# An antibody Fv against a GIY-YIG domain-containing protein from Bacteroidota

Target sequence: MAWTYILESEKLNKYYIGACHKKLNDRVLAHNSGKYGSQRFTSQTSDWKLILRLECEDYAHSIRLERKIKSMKSRKYIQNLLKYEDMRQRVIKQTRDI

Starting design, with heavy (H:) and light (L:) chains each numbered sequentially and target residues left unprefixed: VH: EVQLVESGAEVKKPGSSVKVSCKASGGSSQYYAASWVRQAPGQGLEWMGGIIPEFGKTNYAQKFQGRVTITADRSTSTVYMELSGLRSEDTAVYYCARTSAYNVALDFELWGRGTLVTVSS VL: QSVLTQPPSASGTPGQRVTISCSGSSSNIGTYSVYWYQQLPGTAPKLLIYRNDWRPSGVPDRFSGSKSGTSASLAISGLRSEDEADYYCATSDGNGTVLVFGGGTKLTVL

Backbone model:
Amino acid sequence: MAWTYILESEKLNKYYIGACHKKLNDRVLAHNSGKYGSQRFTSQTSDWKLILRLECEDYAHSIRLERKIKSMKSRKYIQNLLKYEDMRQRVIKQTRDI
Amino acid sequence: EVQLVESGAEVKKPGSSVKVSCKASGGSSQYYAASWVRQAPGQGLEWMGGIIPEFGKTNYAQKFQGRVTITADRSTSTVYMELSGLRSEDTAVYYCARTSAYNVALDFELWGRGTLVTVSS
Amino acid sequence: QSVLTQPPSASGTPGQRVTISCSGSSSNIGTYSVYWYQQLPGTAPKLLIYRNDWRPSGVPDRFSGSKSGTSASLAISGLRSEDEADYYCATSDGNGTVLVFGGGTKLTVL
Repeated sequence: MAWTYILESEKLNKYYIGACHKKLNDRVLAHNSGKYGSQRFTSQTSDWKLILRLECEDYAHSIRLERKIKSMKSRKYIQNLLKYEDMRQRVIKQTRDI
Repeated sequence: EVQLVESGAEVKKPGSSVKVSCKASGGSSQYYAASWVRQAPGQGLEWMGGIIPEFGKTNYAQKFQGRVTITADRSTSTVYMELSGLRSEDTAVYYCARTSAYNVALDFELWGRGTLVTVSS
Repeated sequence: QSVLTQPPSASGTPGQRVTISCSGSSSNIGTYSVYWYQQLPGTAPKLLIYRNDWRPSGVPDRFSGSKSGTSASLAISGLRSEDEADYYCATSDGNGTVLVFGGGTKLTVL
């Protein structure tokens, strides 16, 4: 089971996009605890919340989807992914076999 | 359509405990946040606590810390709230609420009909 | 006493625009998204507005939300008799781990 996920810090008004093959709860806990080091973007605060989880076929797919979302460089794009299931399904399909 | 089905009304004595259940019917995602919100007669909504069942993460309102326990059974899509040391002011309708998809914010789109708990001597 | 302050009542006539305020602090509204719930008499609450100004599917666009600083507002335009209900604002507090509700506003349609 692989995931592309989006965290939000409302304190920082920022999003973080990641991908994982492991249990997602372990990854969210690591981000909030600073496990990835003090230099990581997510270690700036401890209020990171999982706001979106996108199921992918495999880890390679999750990385392609993560890169697609990051490439948009758009807060509005992320907000639209939160709002619209058809948009989520479309981007999952678009990244399945690139 | 997913519906939240709460357990039936209860009458309890002061000092006892109550455990209210909330089950999602109709097959639902395993990935949700759930909350318990109560409403005393003629009063406003009061958040008691919540759970993210996949993470086992619970948070409680300070007012209820030490008296409330929220648990989940992921295999049955059921969330429970147990309140101990009951007092007459705990008489209220107890609502369960959950997100319709995985979302940790306060967008509870699904609500149970409420469980009346009456505490009387 | 609620952490989020709402007027206890509001009123309007059909067709009017009414607003319901919600006042908080930097630790809650000033940091976190605001949500609005409608509670019709004898029913469970219903999500009306989320993430400050987003509407769930099925909520008409005459309901709108806004947020400025540590305050939020729900506006209802084209007021109808079926809008007579209690309205609650809600937001996070405590590093985003706790939820707080406003005290509620009873809206009467005259």

Every structure and every change in binding here was predicted computationally, not measured.

## The light-chain loops near Glu10

We began with L:Tyr32Glu and L:Ser92Gln, and scoring suggested much poorer binding than the starting design, our first baseline. L:Tyr32 had packed against Glu10, while L:Ser92 only grazed Lys49. The variant could not be placed on the target with confidence, so its new contacts were unknown. Trading a ring for a carboxylate beside an acidic residue may have introduced repulsion.

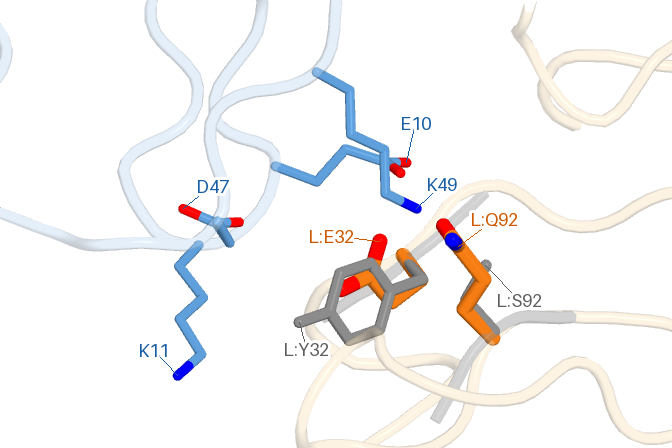
L:Tyr32Glu and L:Ser92Gln are overlaid on the baseline pose near Glu10 and Lys49, with old side chains gray, new ones orange and target residues blue. Each close-up shows one of several predicted models, with close polar atoms joined by dashes; the text goes by what most predictions agree on, which may be fewer bonds.

Next we examined H:Tyr31Ile, L:Tyr32Asn, L:Tyr50Ile and L:Arg51Lys together, and the predicted result was a large loss in binding. H:Tyr31 had rested on Trp3 and Arg53, L:Tyr32 on Glu10, and L:Tyr50 lightly on Lys83, while L:Arg51 formed a salt bridge with Glu8. No reliable pose emerged. Lysine kept the charge, but it lacks arginine's reach and forked hydrogen-bonding group.

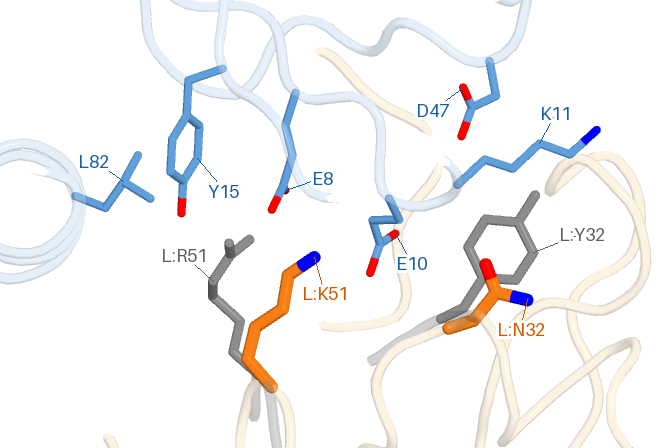
L:Arg51Lys and L:Tyr32Asn are overlaid on the baseline pose near Glu8, Glu10 and Lys11.

## The heavy chain at Asn25 and Leu50

For the variant with H:Phe55Asp and H:Val104Pro, the predicted strength of binding grew. In CDR-H2, phenylalanine had packed on Asn25, Val28 and Leu50; aspartate instead hydrogen-bonded to Asn25 and lay against it and Leu29. In CDR-H3, valine had touched Leu50, and proline covered Ile51 as well.

Their neighbours changed too. H:Tyr31 left Trp3 and Arg53, but H:Tyr32 gained Leu50, H:Tyr102 met Trp3, and the backbone of H:Ala101 bonded to Arg53. A carboxylate suits an amide partner, and proline may have steadied the loop, though neither was tested alone. Both were carried into the new baseline.

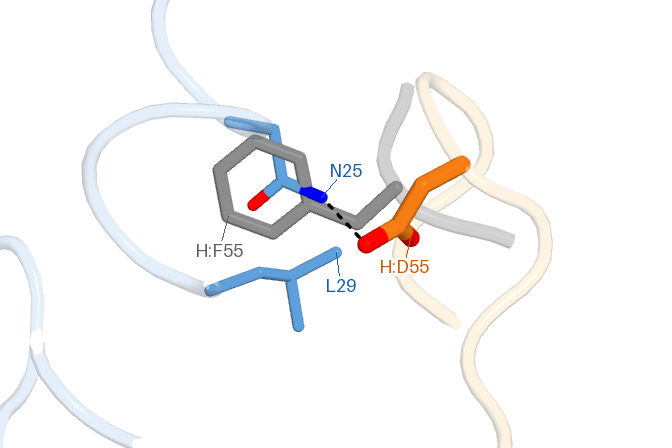
H:Phe55Asp is shown with Asn25 and Leu29, the old binder overlaid on the new pose.

## Around the rim of the interface

Once L:Tyr50Thr and L:Trp54Arg were in the sequence, predicted affinity was far lower. The framework residue L:Tyr50 had only brushed Leu82 and Lys83, but L:Trp54 in CDR-L2 had lain across both and Gln79. The model found no convincing pose. Arginine probably suited this helical patch poorly, removing a broad ring and bringing positive charge toward Lys83.

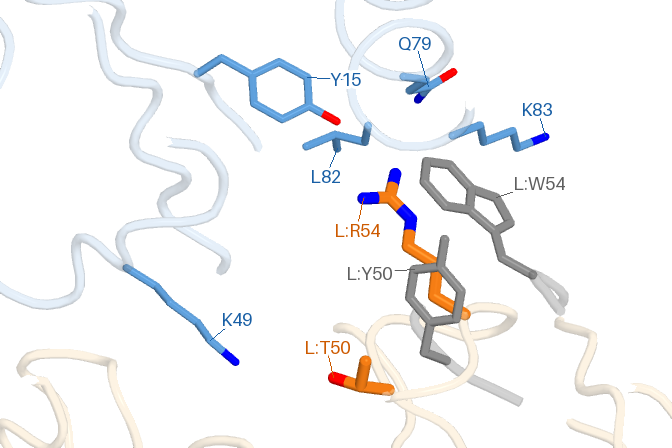
L:Trp54Arg and L:Tyr50Thr are shown with Gln79, Leu82 and Lys83.

Scoring H:Tyr32Phe with L:Thr31Val, L:Tyr32Glu and L:Ser33Ala suggested much weaker binding. H:Tyr32 had hydrogen-bonded to Asn25 and packed on Leu50. In CDR-L1, L:Thr31 had touched Lys11, L:Tyr32 had rested on Glu10, and L:Ser33 had bonded to Glu10 through both backbone and side chain. Every substitution removed a hydroxyl, which could have mattered beside these polar partners, but the pose was too uncertain to tell.

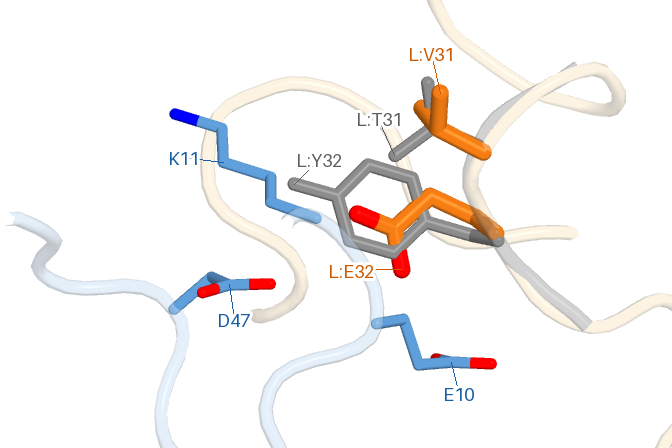
L:Tyr32Glu and L:Thr31Val are overlaid on the baseline pose beside Glu10 and Lys11.

With H:Tyr32Phe, L:Tyr50Leu, L:Arg51Gln and L:Asn95Met, the predicted result was a steep loss in binding relative to the baseline. Glutamine could not preserve the salt bridge to Glu8, and methionine was ill equipped to replace the hydrogen bonds from L:Asn95 to Lys11 and Ser46. The tyrosines beside Asn25 and Leu82 had changed as well, and without a dependable pose we could not separate these effects.

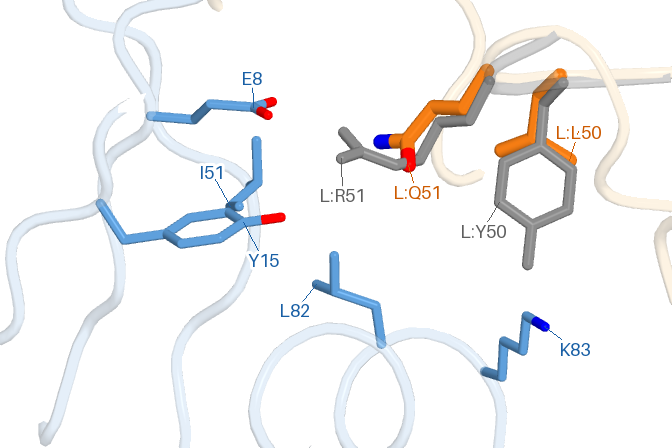
L:Arg51Gln and L:Tyr50Leu are overlaid on the baseline pose near Glu8, Leu82 and Lys83.

## The strands from Leu50 to Glu55 and their surroundings

For the H:Ala105Glu and L:Thr31Gly variant, modelled binding strength shrank sharply. H:Ala105 had packed on Ile51 and shared a backbone hydrogen bond with it, while L:Thr31 had leaned on Lys11. No clear placement was found. Glutamate may have been too large and polar to sit against isoleucine, and glycine left no side chain for Lys11.

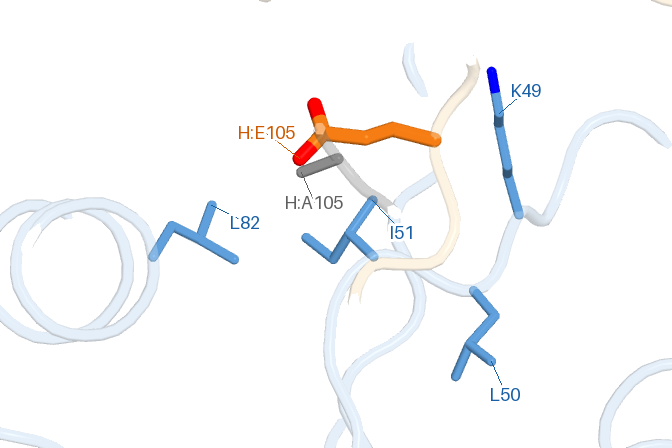
H:Ala105Glu is overlaid on the baseline pose beside Leu50 and Ile51.

Once H:Glu54Leu and L:Tyr32Trp were introduced, expected affinity was much lower. H:Glu54 had formed a salt bridge with Arg53 and packed on Asn25, and leucine had no charge to offer. Tryptophan kept an aromatic ring at the position facing Glu10, though a bulkier one. Either change might explain why the complex could no longer be modelled reliably.

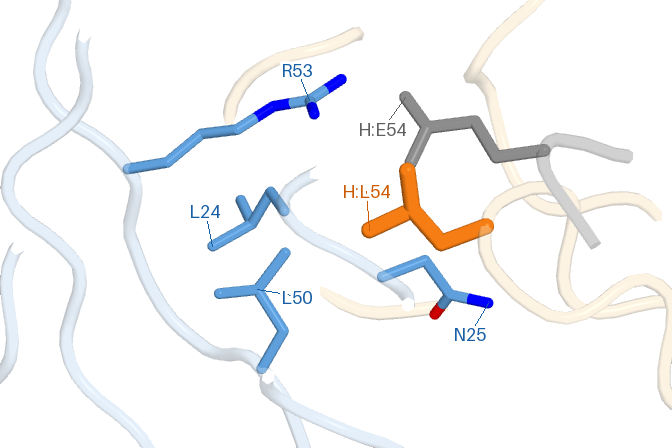
H:Glu54Leu is overlaid on the baseline pose near Asn25 and Arg53.

Scoring H:Ile52Asn, H:Tyr102Gln, H:Ala105Leu and L:Tyr32Arg pointed to far poorer binding. H:Ile52 had scarcely reached Asn25, but H:Tyr102 had packed on Trp3 and paired backbones with Arg53. Glutamine gave up that ring, leucine added bulk at Ile51, and arginine replaced the ring on Glu10. The pose was unresolved, so an opposite charge near Glu10 was evidently not enough in this combination.

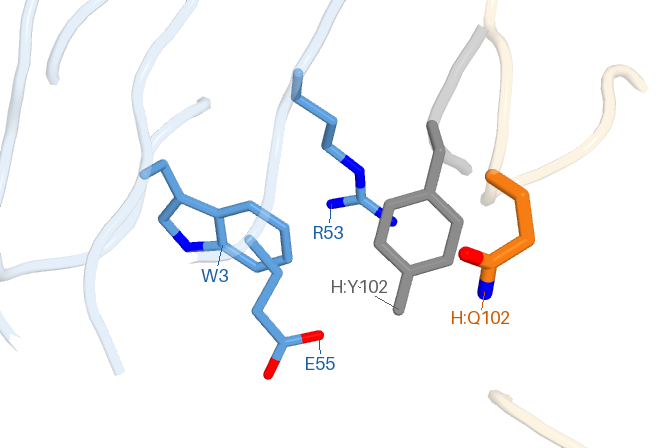
H:Tyr102Gln is shown with Trp3, Arg53 and Glu55.

We then examined H:Tyr32Trp, H:Asn103Asp, L:Arg51Lys and L:Gly94Gln, and predicted binding fell far below the baseline. H:Asn103 had packed on Leu52 and hydrogen-bonded to the backbone of Leu82. If it was donating to a carbonyl, aspartate could not have taken over. The residues facing Leu50 and Glu8 also changed, as did a glycine just touching Lys11, and no trustworthy pose remained to single out a cause.

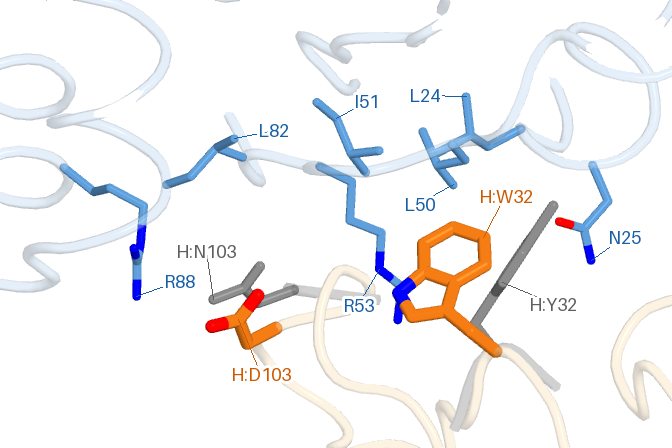
H:Tyr32Trp and H:Asn103Asp are shown with Asn25, Leu50 and Leu82.

## The side chains facing Leu50 and Leu82

For H:Tyr32Phe with L:Trp54Glu, the computed strength of binding dropped steeply. Phenylalanine lacked the hydroxyl for Asn25, and glutamate replaced the ring spanning Gln79, Leu82 and Lys83. Again the placement was uncertain. Both charges had now appeared at L:54 in much weaker variants, hinting that the ring's surface mattered more than charge.

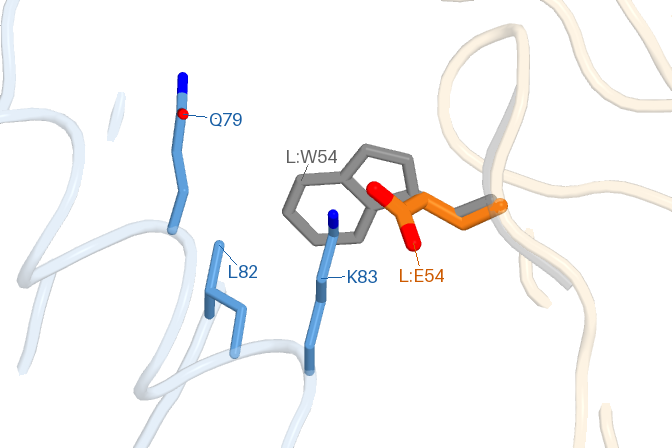
L:Trp54Glu is overlaid on the baseline pose against Gln79, Leu82 and Lys83.

Once H:Tyr32Leu, H:Pro104Leu, L:Ser33Asp and L:Gly96Tyr were in place, predicted affinity was far lower. The leucines replaced both rings on Leu50, and aspartate put a negative charge where serine had bonded to Glu10. L:Gly96 had made no lasting contact in this baseline. No credible pose was obtained, leaving altered loop shape and charge repulsion as possible explanations.

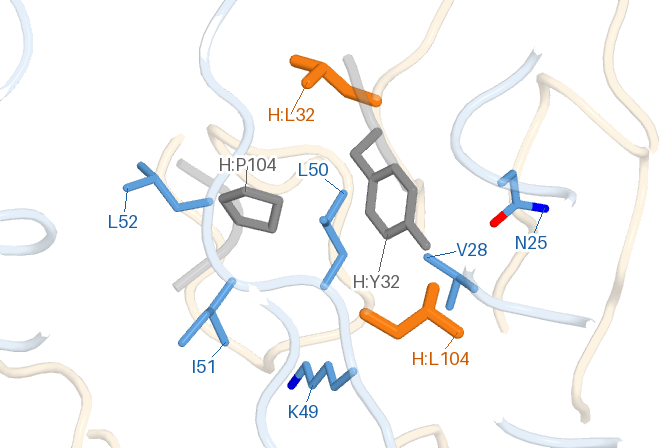
H:Pro104Leu and H:Tyr32Leu are overlaid on the baseline pose near Asn25, Leu50 and Ile51.

## The region around Trp3 and Arg53

Scoring H:Tyr31Phe, H:Ile52Val, H:Ala101Tyr and L:Tyr50Trp suggested better binding. H:31 made no stable contact before or after, and H:52 still only grazed Asn25. At H:101, however, alanine had offered just a backbone hydrogen bond to Arg53. Tyrosine kept it, added a side-chain hydrogen bond, and packed on Trp3 and Arg53, whose flat groups suit an aromatic partner.

L:Trp50 packed on Leu82, which tyrosine had merely brushed. H:Tyr102 also gained packing on Arg53, although H:Ala105 lost its backbone bond to Ile51. The larger rings at H:101 and L:50 were the likeliest contributors, but neither was isolated. All four substitutions entered the baseline.

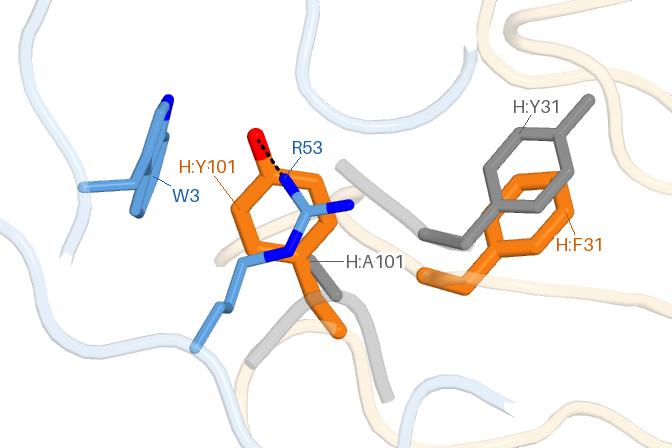
H:Ala101Tyr and H:Tyr31Phe are shown with Trp3 and Arg53.

When we examined H:Tyr101Ile with H:Ala105Ile, the prediction was a large loss in binding. H:Ile101 gave up Trp3 and Arg53 and hardly reached Leu50, while H:Ile105 lost Ile51. The salt bridge from H:Glu54 to Arg53 disappeared, as did the hydrogen bonds from H:Tyr102 to Arg53 and Glu55. Branched side chains may have kept CDR-H3 from seating against the strand.

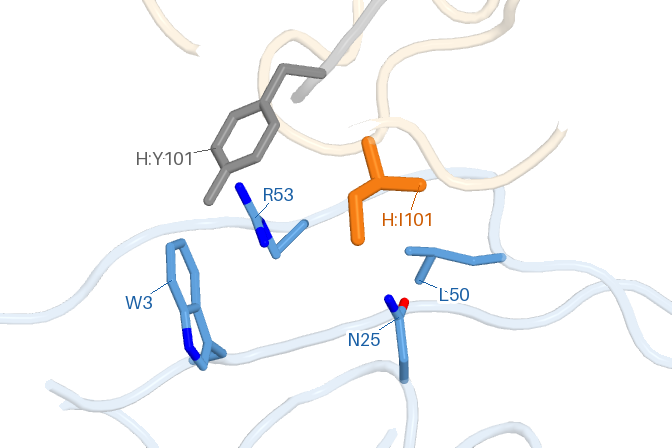
H:Tyr101Ile is shown with Trp3, Leu50 and Arg53.

## The contacts at Lys11, Ile51 and Asn25

For H:Tyr32Glu, L:Tyr32His, L:Gly94Leu and L:Asn95Leu together, predicted binding weakened greatly. Glutamate replaced a ring on the nonpolar Leu50, and histidine offered a smaller ring where L:Tyr32 had covered Glu10 and Lys11. In CDR-L3, leucines replaced a glycine grazing Lys11 and an asparagine bonded to it. These looked like chemical mismatches, though no firm pose was available to check.

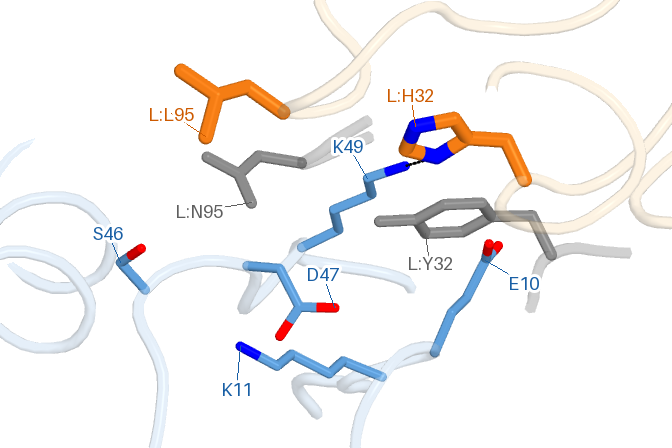
L:Tyr32His and L:Asn95Leu are shown with Glu10, Lys11 and Ser46.

Once H:Asp55Glu, H:Tyr101Phe, H:Pro104Phe and L:Trp50Tyr were made, computed affinity was much lower. The longer H:Glu55 lost the hydrogen bond to Asn25 and only skimmed it and Val28. H:Phe101 and L:Tyr50 held no consistent contacts. H:Phe104 packed and paired backbones with Leu50 but gave up Ile51. H:Tyr32 also left Leu50, and H:Tyr102 lost Trp3 and its backbone bond to Arg53. That spread suggested a shifted interface, beyond the loss of one hydroxyl.

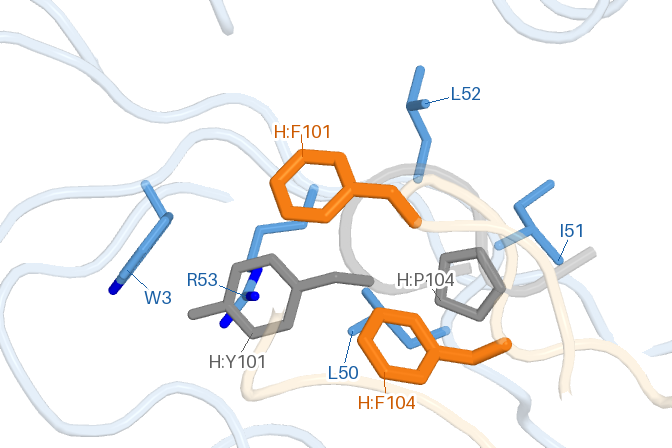
H:Pro104Phe and H:Tyr101Phe are shown with Trp3, Leu50, Ile51 and Arg53.

Scoring H:Asp55Thr with H:Ala105Met suggested far weaker binding. Threonine still packed on Asn25 and Leu29 but lacked aspartate's hydrogen bond, and methionine lost alanine's contact with Ile51. H:Glu54 lost its salt bridge, while H:Tyr101 lost Trp3 and its backbone bond to Arg53. As with isoleucine, extra bulk at H:105 may have displaced the loop, although the change at H:55 could also have contributed.

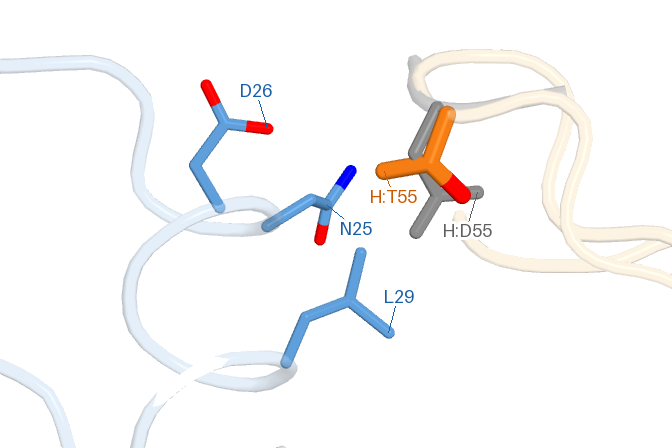
H:Asp55Thr is shown with Asn25, Asp26 and Leu29.

## What the target wants from a binder

The best design carried H:Phe55Asp and H:Val104Pro, followed by H:Tyr31Phe, H:Ile52Val, H:Ala101Tyr and L:Tyr50Trp. It had a confidently modelled interface and was predicted to bind far better than the start.

Final sequence: VH: EVQLVESGAEVKKPGSSVKVSCKASGGSSQFYAASWVRQAPGQGLEWMGGIVPEDGKTNYAQKFQGRVTITADRSTSTVYMELSGLRSEDTAVYYCARTSYYNPALDFELWGRGTLVTVSS VL: QSVLTQPPSASGTPGQRVTISCSGSSSNIGTYSVYWYQQLPGTAPKLLIWRNDWRPSGVPDRFSGSKSGTSASLAISGLRSEDEADYYCATSDGNGTVLVFGGGTKLTVL

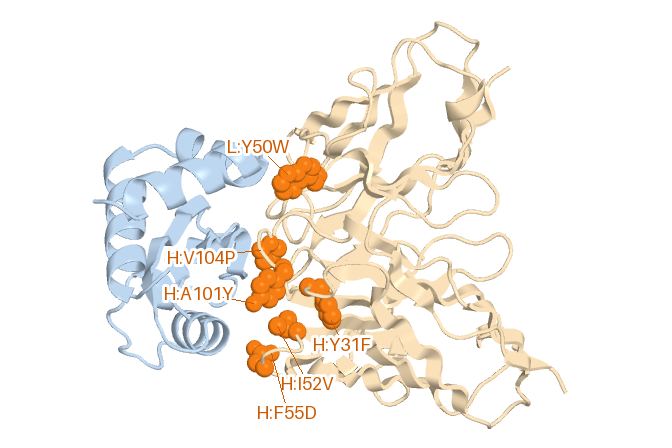
The whole final complex is shown with the target pale blue, the binder pale orange and side chains differing from the start as orange spheres.

Because every variant combined substitutions, the preferences at single positions remained inferences. In the heavy chain, the predictions favored tyrosines at H:101 and H:102 against Trp3 and Arg53, with H:Glu54 supplying the salt bridge. They favored a short hydrogen-bond acceptor, H:Asp55, at Asn25, and an amide, H:Asn103, at the Leu82 backbone. Leu50 and Ile51 were best served by the ring of H:Tyr32 and the compact H:Pro104 and H:Ala105.

In the light chain, the predictions favored broad tryptophan rings at L:50 and L:54 around Leu82, and L:Arg51 opposite Glu8. At Glu10 and Lys11, they favored the packing of L:Thr31 and L:Tyr32 and the hydrogen bonds of L:Ser33 and L:Asn95, with L:Ser92 and the L:Gly96 backbone bonding to Lys49.

They argued against enlarging H:105, replacing either chain's Tyr32, putting charge at L:54, adding acids beside Glu10, or trading the salt bridges and polar contacts for nonpolar bulk.